# Nanobody design review: a Pseudomonas RelE/ParE family toxin

The target is a type II toxin-antitoxin system RelE/ParE family toxin from Pseudomonas.

Target sequence: MKVRFRPEAELELTEARDWYAACAPGLGREFLRALDTCLEGVLLYPQAHPLVHGEVRRALFRQFPYSLTFRIETDGILVISCRHYRQKPISRA

Starting nanobody, numbered sequentially along the chain: ELQLVESGGGLVQAGGSLTVSCAASGFKFSFWSMGWSRQAPGKERELVAYIDPDGTTKYEDTVKGRFTISRDNAKNTLYLQMNSLKPEDTAMYYCARLYGGTPSLAYWGQGTQVTVSG

Predicted complex (target, then binder):
Amino acid sequence: MKVRFRPEAELELTEARDWYAACAPGLGREFLRALDTCLEGVLLYPQAHPLVHGEVRRALFRQFPYSLTFRIETDGILVISCRHYRQKPISRA
Amino acid sequence: ELQLVESGGGLVQAGGSLTVSCAASGFKFSFWSMGWSRQAPGKERELVAYIDPDGTTKYEDTVKGRFTISRDNAKNTLYLQMNSLKPEDTAMYYCARLYGGTPSLAYWGQGTQVTVSG
């Protein structure tokens, strides 16, 4: 099983991490820790996460107002987006 | 608990060779892209070698042809073989678990020092 990221999701994650790092020392690392916790849940129970459109599912961060969207693939997980709750939903697949 | 533990650093003469290794635990090692970053005093950390879950590799131009990254998924271990070492290669070398191909978006270990004299 493989964990892969769309380039757009990499950019969204980098932007969020950098924004929190600018807010306070160590907060960018806490954002990444929350990402890891979210991904752990996705990898353990991928089908427990609700579909939002097509084959795309959504997982929430616990401590930050962000969510991931992802697709289950034959050999792993593709992370499609990382968006703040106040951003308009993306229909990307 | 996620851990990346580097070892194998040391002092080596210019032109020499050294292998550093990284023991990974607390995550499914074979699922993730991995890399080696280095940081010399007064310089920014730079990703010098990358390997994806399928074994596809990439190298920074300054180390291409001299460094070889490899992984042993059965042992959860990442390697960097460094040949033809130069004083400019002196740095702290960090094992990195990468979120895709973005060099700065990673989990790093504590590092192992490589010092090239001469």
């Amino acid at each position: 099983m493989k964990v892969r990221f769309r380039p757009e999701a990499e950019l969204e994650l980098t932007e969020a991490r950098d924004w929190y790092a600018a807010c306070a020392p160590g907060l960018g690392r806490e954002f990444l820790r929350a990402l890891d916790t979210c991904l752990e849940g996705v990898l353990l129970y991928p089908q427990a996460h609700p579909l939002v459109h097509g084959e795309v599912r959504r997982a929430l961060f616990r401590q930050f107002p962000y969510s991931l969207t992802f697709r289950i693939e034959t050999d792993g997980i593709l992370v499609i987006s990382c968006r703040h709750y106040r951003q308009k939903p993306i229909s990307r697949a | 608990e996620l851990q990346l533990v580097e070892s194998g650093g040391g002092l080596v003469q210019a032109g020499g060779s050294l292998t550093v290794s990284c023991a990974a635990s607390g995550f499914k090692f074979s699922f993730w892209s991995m890399g080696w970053s280095r940081q010399a005093p007064g310089k920014e950390r730079e990703l010098v070698a990358y390997i994806d879950p399928d074994g596809t590799t990439k190298y920074e131009d300054t180390v291409k042809g001299r460094f070889t990254i490899s992984r042993d998924n059965a042992k959860n271990t990442l390697y960097l073989q460094m040949n033809s070492l130069k004083p400019e290669d002196t740095a702290m070398y960090y094992c990195a678990r990468l979120y895709g191909g973005t060099p700065s978006l990673a989990y790093w270990g504590q590092g192992t020092q490589v010092t090239v004299s001469g």

All structures and binding outcomes here are computed predictions, not measurements.

## Round 1: p.Phe31Ser/p.Leu105His

With p.Phe31Ser/p.Leu105His, predicted affinity falls. In CDR1, Ser31 keeps the backbone hydrogen bond to target Val3 but trades packing against Met1 for a hydrogen bond to its backbone. In CDR3, Leu105 lies against target Leu13, Arg17 and Leu32, whereas histidine only grazes Arg17. Lost nonpolar contact at either site could be responsible.

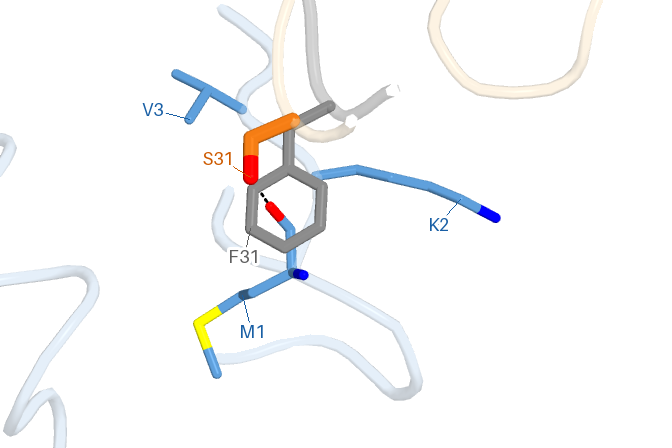
The p.Phe31Ser site, with the old side chain in gray, the new one in orange and target Met1, Lys2 and Val3 in blue. These views use one predicted model apiece and draw its polar contacts as dashes; a bond that most other predictions lack is treated as absent in the text.

## Round 2: p.Trp32Met

The predicted effect of p.Trp32Met is negative. The CDR1 tryptophan rests on Val3 and Phe5 of a target strand, while methionine finds no stable contact. A thin, flexible side chain seems a poor replacement for the broad indole ring on this hydrophobic patch.

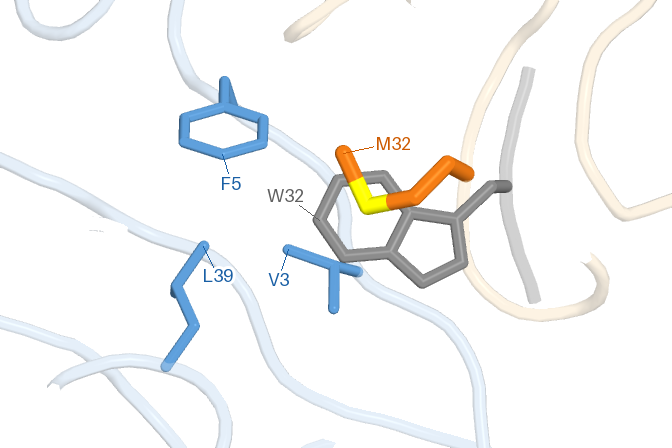
The p.Trp32Met site with target Val3, Phe5 and Leu39.

## Round 3: p.Gly100Ala/p.Leu105Ser

Predicted affinity falls sharply with p.Gly100Ala/p.Leu105Ser. In the baseline CDR3, Gly100 brushes target Phe5 and Glu10, and Leu105 meets target Leu13, Arg17 and Leu32. The variant cannot be placed reliably, so there are no new contacts to show whether the added methyl group or the smaller, polar serine does the harm.

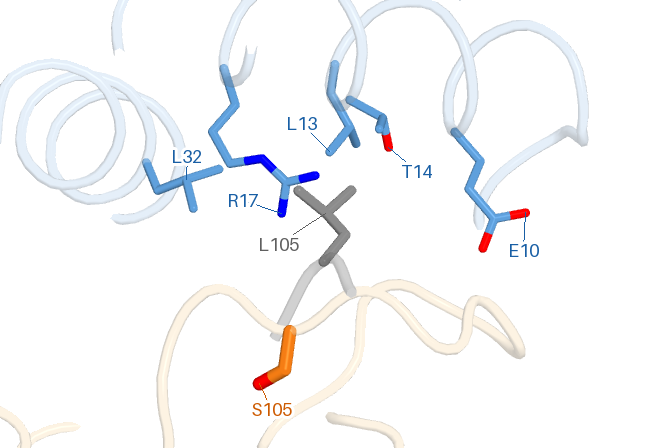
The p.Leu105Ser site with target Leu13, Arg17 and Leu32.

## Round 4: p.Gly100Tyr/p.Tyr107Lys

The CDR3 pair p.Gly100Tyr/p.Tyr107Lys has a strongly negative predicted effect. It adds a ring near target Phe5 and Glu10 and replaces another with a positive charge near target Asp36. Both original residues make only marginal contact, and the variant has no dependable pose, so the contacts leave the loss unexplained.

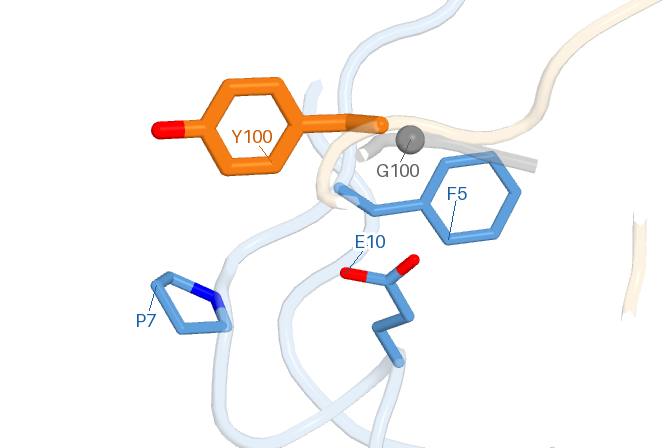
The p.Gly100Tyr site with target Phe5, Pro7 and Glu10.

## Round 5: p.Arg97Ile/p.Tyr99Asn

With p.Arg97Ile/p.Tyr99Asn, predicted affinity falls steeply. Both CDR3 residues engage target Asp36 in the baseline, Arg97 by a salt bridge and Tyr99 by a hydrogen bond, and the tyrosine also packs against target Phe5 and Leu35. No credible complex emerges, plausibly because the charge and the aromatic surface disappear together.

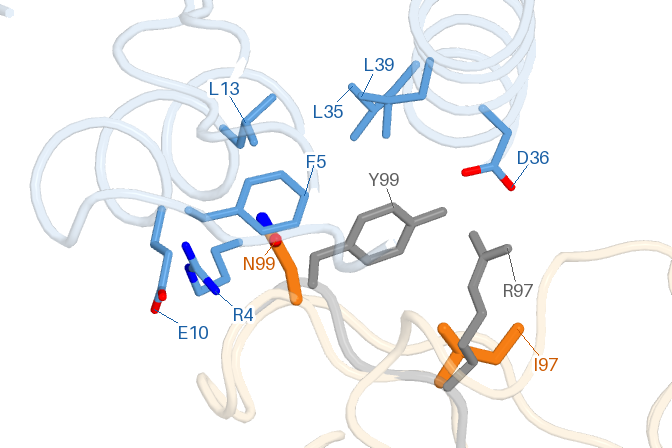
The p.Arg97Ile/p.Tyr99Asn variant laid onto the baseline pose, with target Phe5, Leu35 and Asp36.

## Round 6: p.Trp32Phe

The substitution p.Trp32Phe lowers predicted affinity. Phenylalanine keeps the contact with target Val3 but loses Phe5, and new packing between binder Tyr99 and target Leu39 does not compensate. Aromatic character alone appears insufficient here, and tryptophan's larger ring system probably matters.

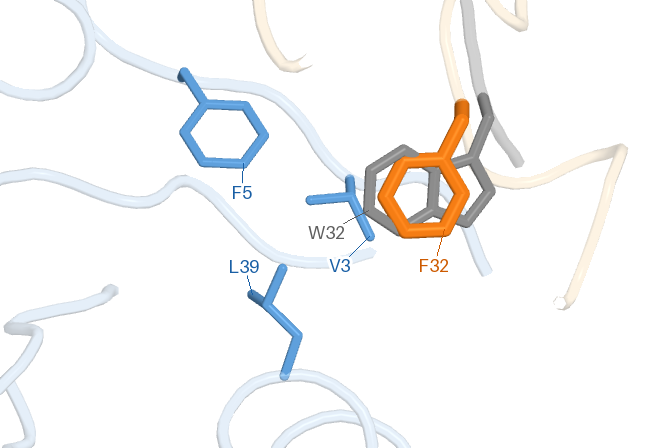
The p.Trp32Phe site with target Val3, Phe5 and Leu39.

## Round 7: p.Asp54Glu/p.Arg97Trp

A large fall in predicted affinity follows p.Asp54Glu/p.Arg97Trp. In CDR2, Glu54 still touches target Lys2 but exchanges their salt bridge for a hydrogen bond to the Met1 backbone. Trp97 leans on target Leu32 instead of pairing with Asp36. The binder shifts, and its Phe31 loses target Met1 and Val3. The lost salt bridges may help set the orientation, though their roles are not separated.

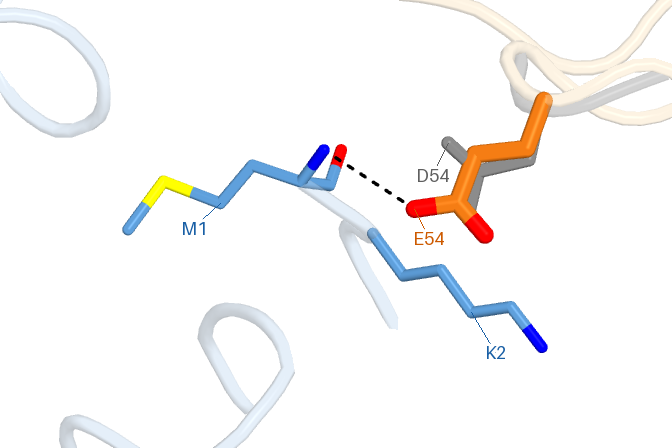
The p.Asp54Glu site with target Met1 and Lys2, the old binder laid onto the new pose.

## Round 8: p.Phe31Gln/p.Gly100Ala

For p.Phe31Gln/p.Gly100Ala, the predicted effect is strongly negative. A polar amide replaces the ring that covers target Met1, and alanine restricts the CDR3 backbone near target Phe5 and Glu10. Either might disturb the fit, but the modelled complex is too uncertain to tell.

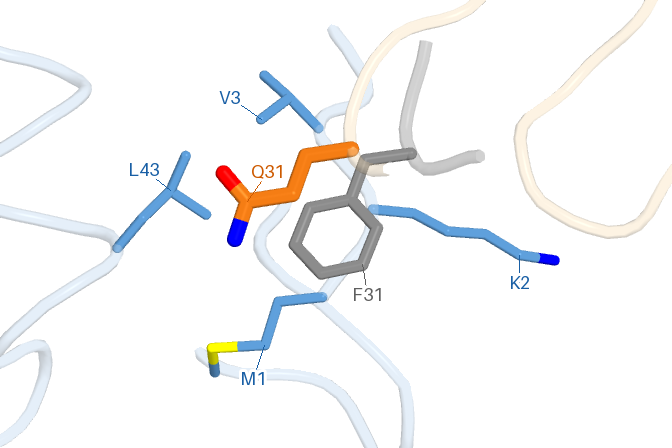
The p.Phe31Gln site with target Met1, Val3 and Leu43.

## Round 9: p.Tyr99His/p.Thr102Ser

Predicted affinity falls far below the baseline with p.Tyr99His/p.Thr102Ser. Histidine is shorter and more polar than the tyrosine spanning target Phe5, Leu35 and Asp36. Serine could in principle keep threonine's hydrogen bonds to target Glu10. That makes position 99 the likelier cause, although no reliable pose supports the inference.

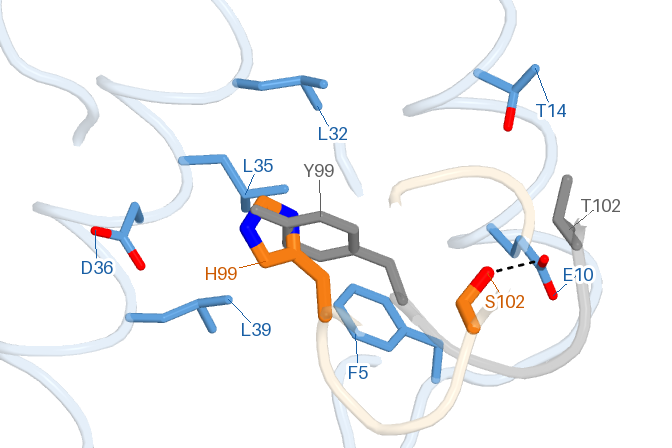
The p.Tyr99His/p.Thr102Ser sites with target Phe5, Glu10, Leu35 and Asp36.

## Round 10: p.Tyr99Thr

On its own, p.Tyr99Thr has a negative predicted effect. Threonine reaches target Phe5 but not Leu35 or Asp36. The binder moves, gaining a salt bridge from its Asp52 to target Lys2 while losing backbone hydrogen bonds from Phe31 to target Val3 and from Gly101 to target Glu10. Tyrosine's reach from strand to helix seems to steady the wider interface.

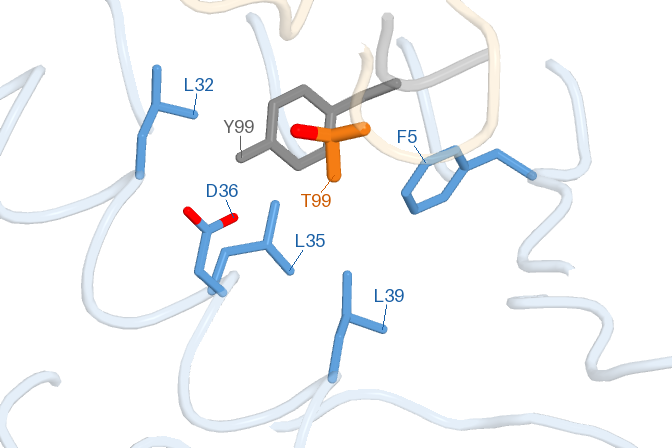
The p.Tyr99Thr site with target Phe5, Leu35 and Asp36.

## Round 11: p.Tyr99Ser

With p.Tyr99Ser, predicted affinity falls heavily, and the binder has no convincing placement. Serine retains a hydroxyl but lacks the ring that covers target Phe5 and Leu35 and carries that hydroxyl out to Asp36. A small hydrogen bond donor is apparently not enough.

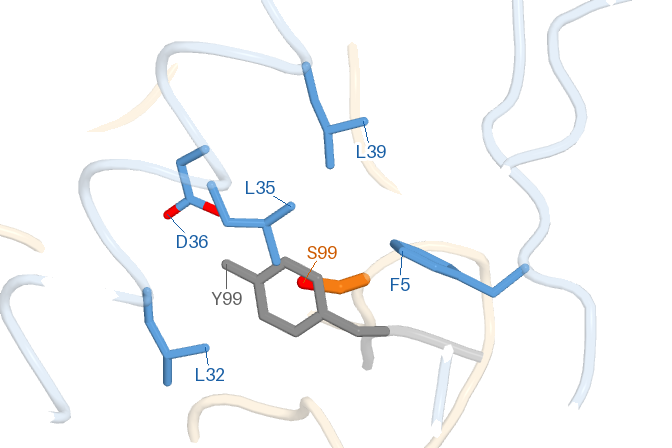
The p.Tyr99Ser site with target Phe5, Leu35 and Asp36.

## Round 12: p.Gly101Thr/p.Pro103Leu

Predicted affinity rises with p.Gly101Thr/p.Pro103Leu, and both substitutions enter the baseline. Thr101 keeps glycine's backbone hydrogen bond to target Glu10, and neither proline nor leucine at 103 makes a lasting contact. Binder Tyr99 even loses its packing against target Asp36. The contacts do not explain the gain, which may reflect altered CDR3 backbone preferences.

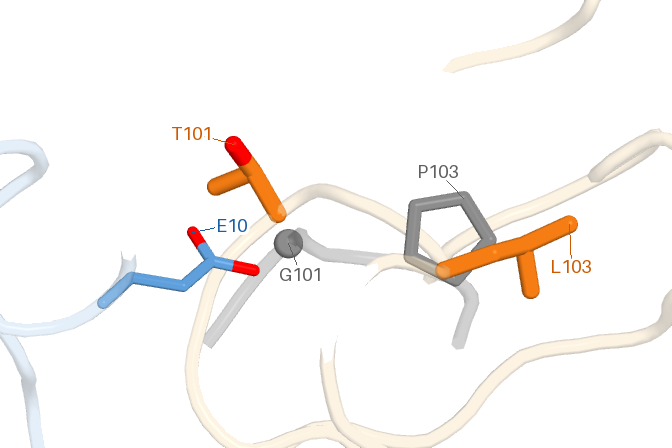
The p.Gly101Thr/p.Pro103Leu sites with target Glu10.

## Round 13: p.Phe31Tyr/p.Ala106Pro

The predicted effect of p.Phe31Tyr/p.Ala106Pro is positive, and both are carried forward. Tyr31 preserves the baseline contacts with target Met1, Val3 and Leu43. In CDR3, Pro106 settles against target Arg29, where alanine had no consistent partner.

The pose also shifts. Binder Tyr99 gains target Leu39, Leu103 gains target Leu13, and Thr101 adds a hydrogen bond to target Glu10, while Thr102 loses one and Trp32 leaves target Phe5. Proline may help by stiffening the loop, but neither substitution is tested alone.

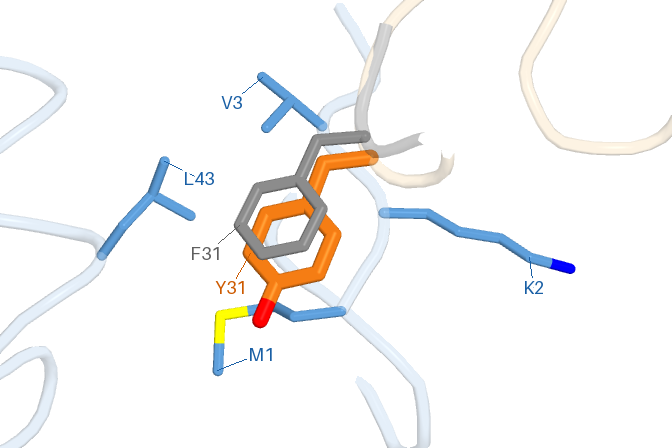
The p.Phe31Tyr site with target Met1, Val3 and Leu43.

## Round 14: p.Trp32Tyr/p.Ser104Phe

With p.Trp32Tyr/p.Ser104Phe, predicted affinity falls sharply. Trp32 now lies against target Val3 and Leu39, and tyrosine keeps only Val3. In CDR3, Phe104 skims target Leu32 just as serine does, while Leu103 loses that residue and Leu105 loses target Asp36. The result fits a preference for tryptophan at 32, though bulk at 104 may contribute.

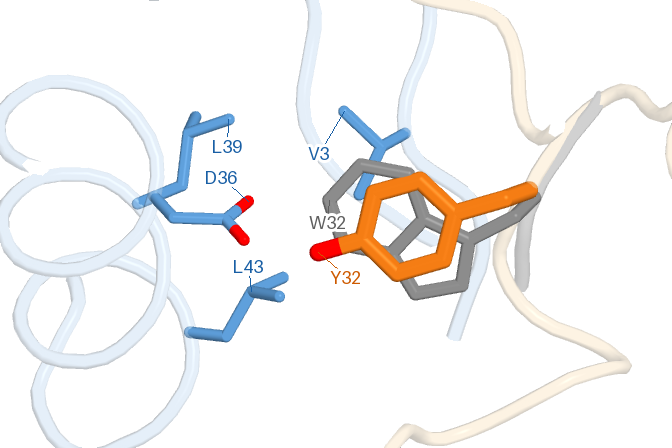
The p.Trp32Tyr site with target Val3, Asp36, Leu39 and Leu43.

## Round 15: p.Gly100Ser/p.Pro106Gly

The pair p.Gly100Ser/p.Pro106Gly has a large negative predicted effect. Ser100 gains a hydrogen bond to target Glu10, but the binder shifts and its Thr101 loses its bonds to that glutamate. Gly106 gives up proline's packing against target Arg29. A looser loop or a rearrangement around Glu10 could account for the fall.

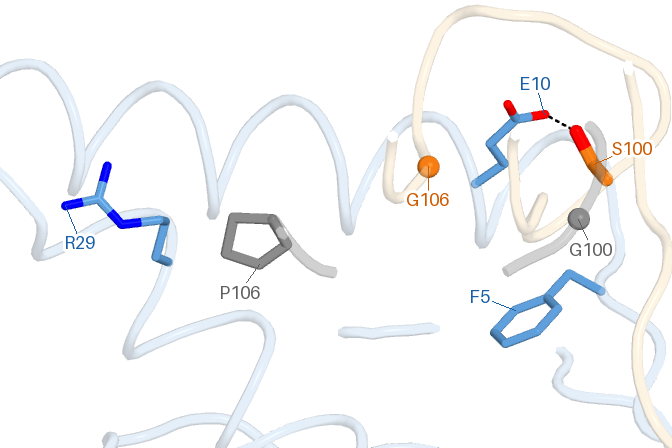
The p.Gly100Ser/p.Pro106Gly sites with target Phe5, Glu10 and Arg29.

## Round 16: p.Tyr99Leu/p.Gly100Lys

Predicted affinity falls steeply with p.Tyr99Leu/p.Gly100Lys, leaving no trustworthy pose. Leucine is hydrophobic, like target Phe5, Leu35 and Leu39 around it, but cannot reproduce tyrosine's hydrogen bond to Asp36. This agrees with the other losses at 99, although lysine's effect near target Glu10 is not isolated.

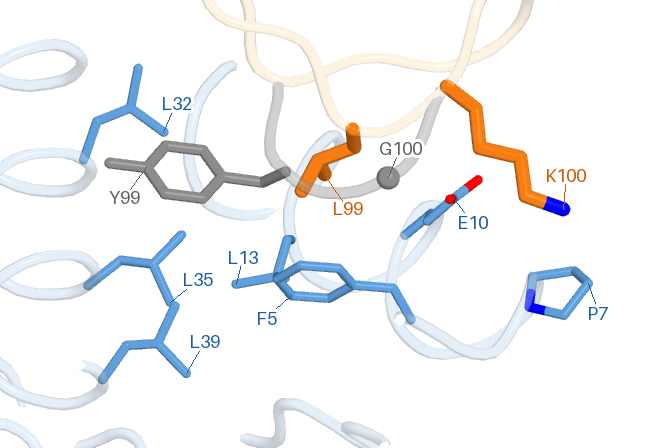
The p.Tyr99Leu/p.Gly100Lys sites with target Phe5, Glu10, Leu35 and Leu39.

## Round 17: p.Leu105Gly

With p.Leu105Gly, predicted affinity rises, and the variant becomes the baseline. Leu105 by now packs against target Leu32, Arg33 and Asp36, whereas glycine hardly reaches Leu32. Binder Tyr99 gains target Leu32 as Leu103 releases it, and Thr102 regains its hydrogen bonds to target Glu10. Removing the side chain may let CDR3 seat better beside its Pro106.

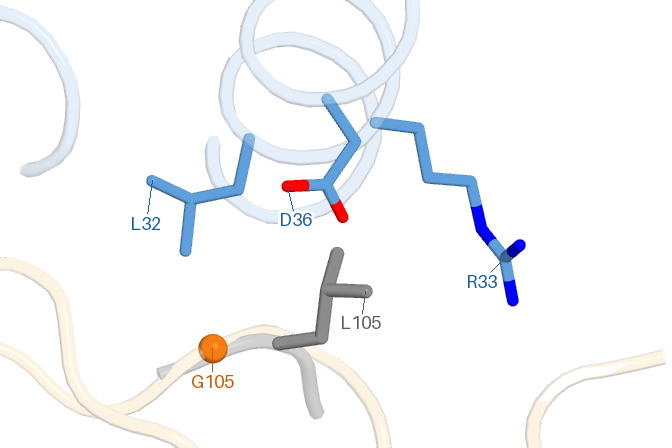
The p.Leu105Gly site with target Leu32, Arg33 and Asp36.

## Round 18: p.Gly100Arg

The substitution p.Gly100Arg leaves predicted affinity essentially unchanged and is not kept. Where glycine makes only glancing contact, arginine packs against target Phe5, Pro7 and Glu10 and adds hydrogen bonds to Phe5 and Glu10. The cost of ordering and desolvating a long, charged side chain may cancel those gains.

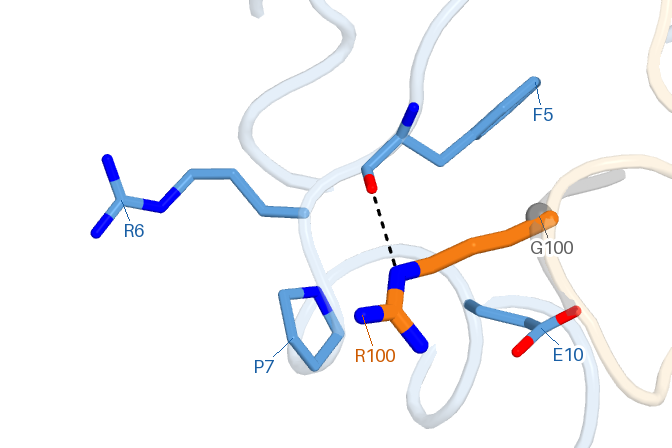
The p.Gly100Arg site with target Phe5, Pro7 and Glu10.

## The resulting design

The best design carries p.Phe31Tyr/p.Gly101Thr/p.Pro103Leu/p.Leu105Gly/p.Ala106Pro. Its predicted affinity is far above that of the start, and its interface is modelled with confidence.

Final sequence: ELQLVESGGGLVQAGGSLTVSCAASGFKFSYWSMGWSRQAPGKERELVAYIDPDGTTKYEDTVKGRFTISRDNAKNTLYLQMNSLKPEDTAMYYCARLYGTTLSGPYWGQGTQVTVSG

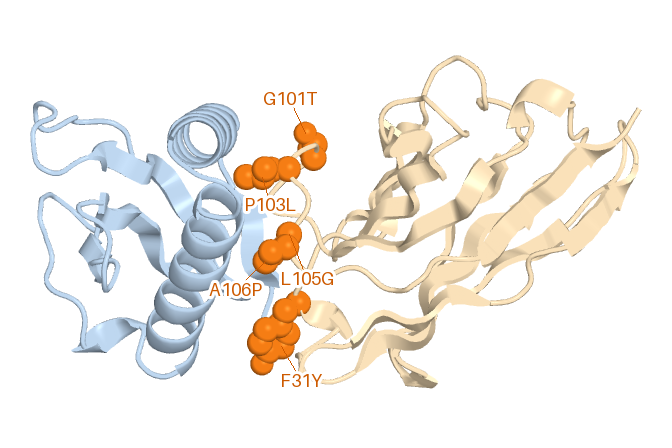
The whole final complex, with the target in pale blue, the binder in pale orange and the side chains that differ from the start as orange spheres.

## What this target wants from a binder

The predictions favor large aromatics on the hydrophobic surface between the target's first strand and the helix carrying Asp36. Binder Tyr99 covers target Phe5, Leu32, Leu35 and Leu39 and hydrogen bonds to Asp36, while Trp32 covers target Val3 and Leu39. Single substitutions support both choices. At binder position 31, phenylalanine or tyrosine lies against target Met1 while the backbone pairs with Val3.

Around this core, the favored design matches the target's charges. Binder Asp54 forms salt bridges with target Lys2 and Arg4, Arg97 and Tyr107 engage target Asp36, and Thr101 and Thr102 hydrogen bond to target Glu10. Nonpolar Leu103 rests on target Leu13 and Thr14, and Pro106 on target Arg29 and Leu32. None of these residues is tested alone. In this final loop, glycine is preferred to leucine at 105.

The predictions argue against shrinking Trp32 or Tyr99 and, less directly, against giving up the salt bridges. Extra contact is not a goal in itself: position 100 accommodates arginine without predicted benefit, and position 105 does better with its side chain removed.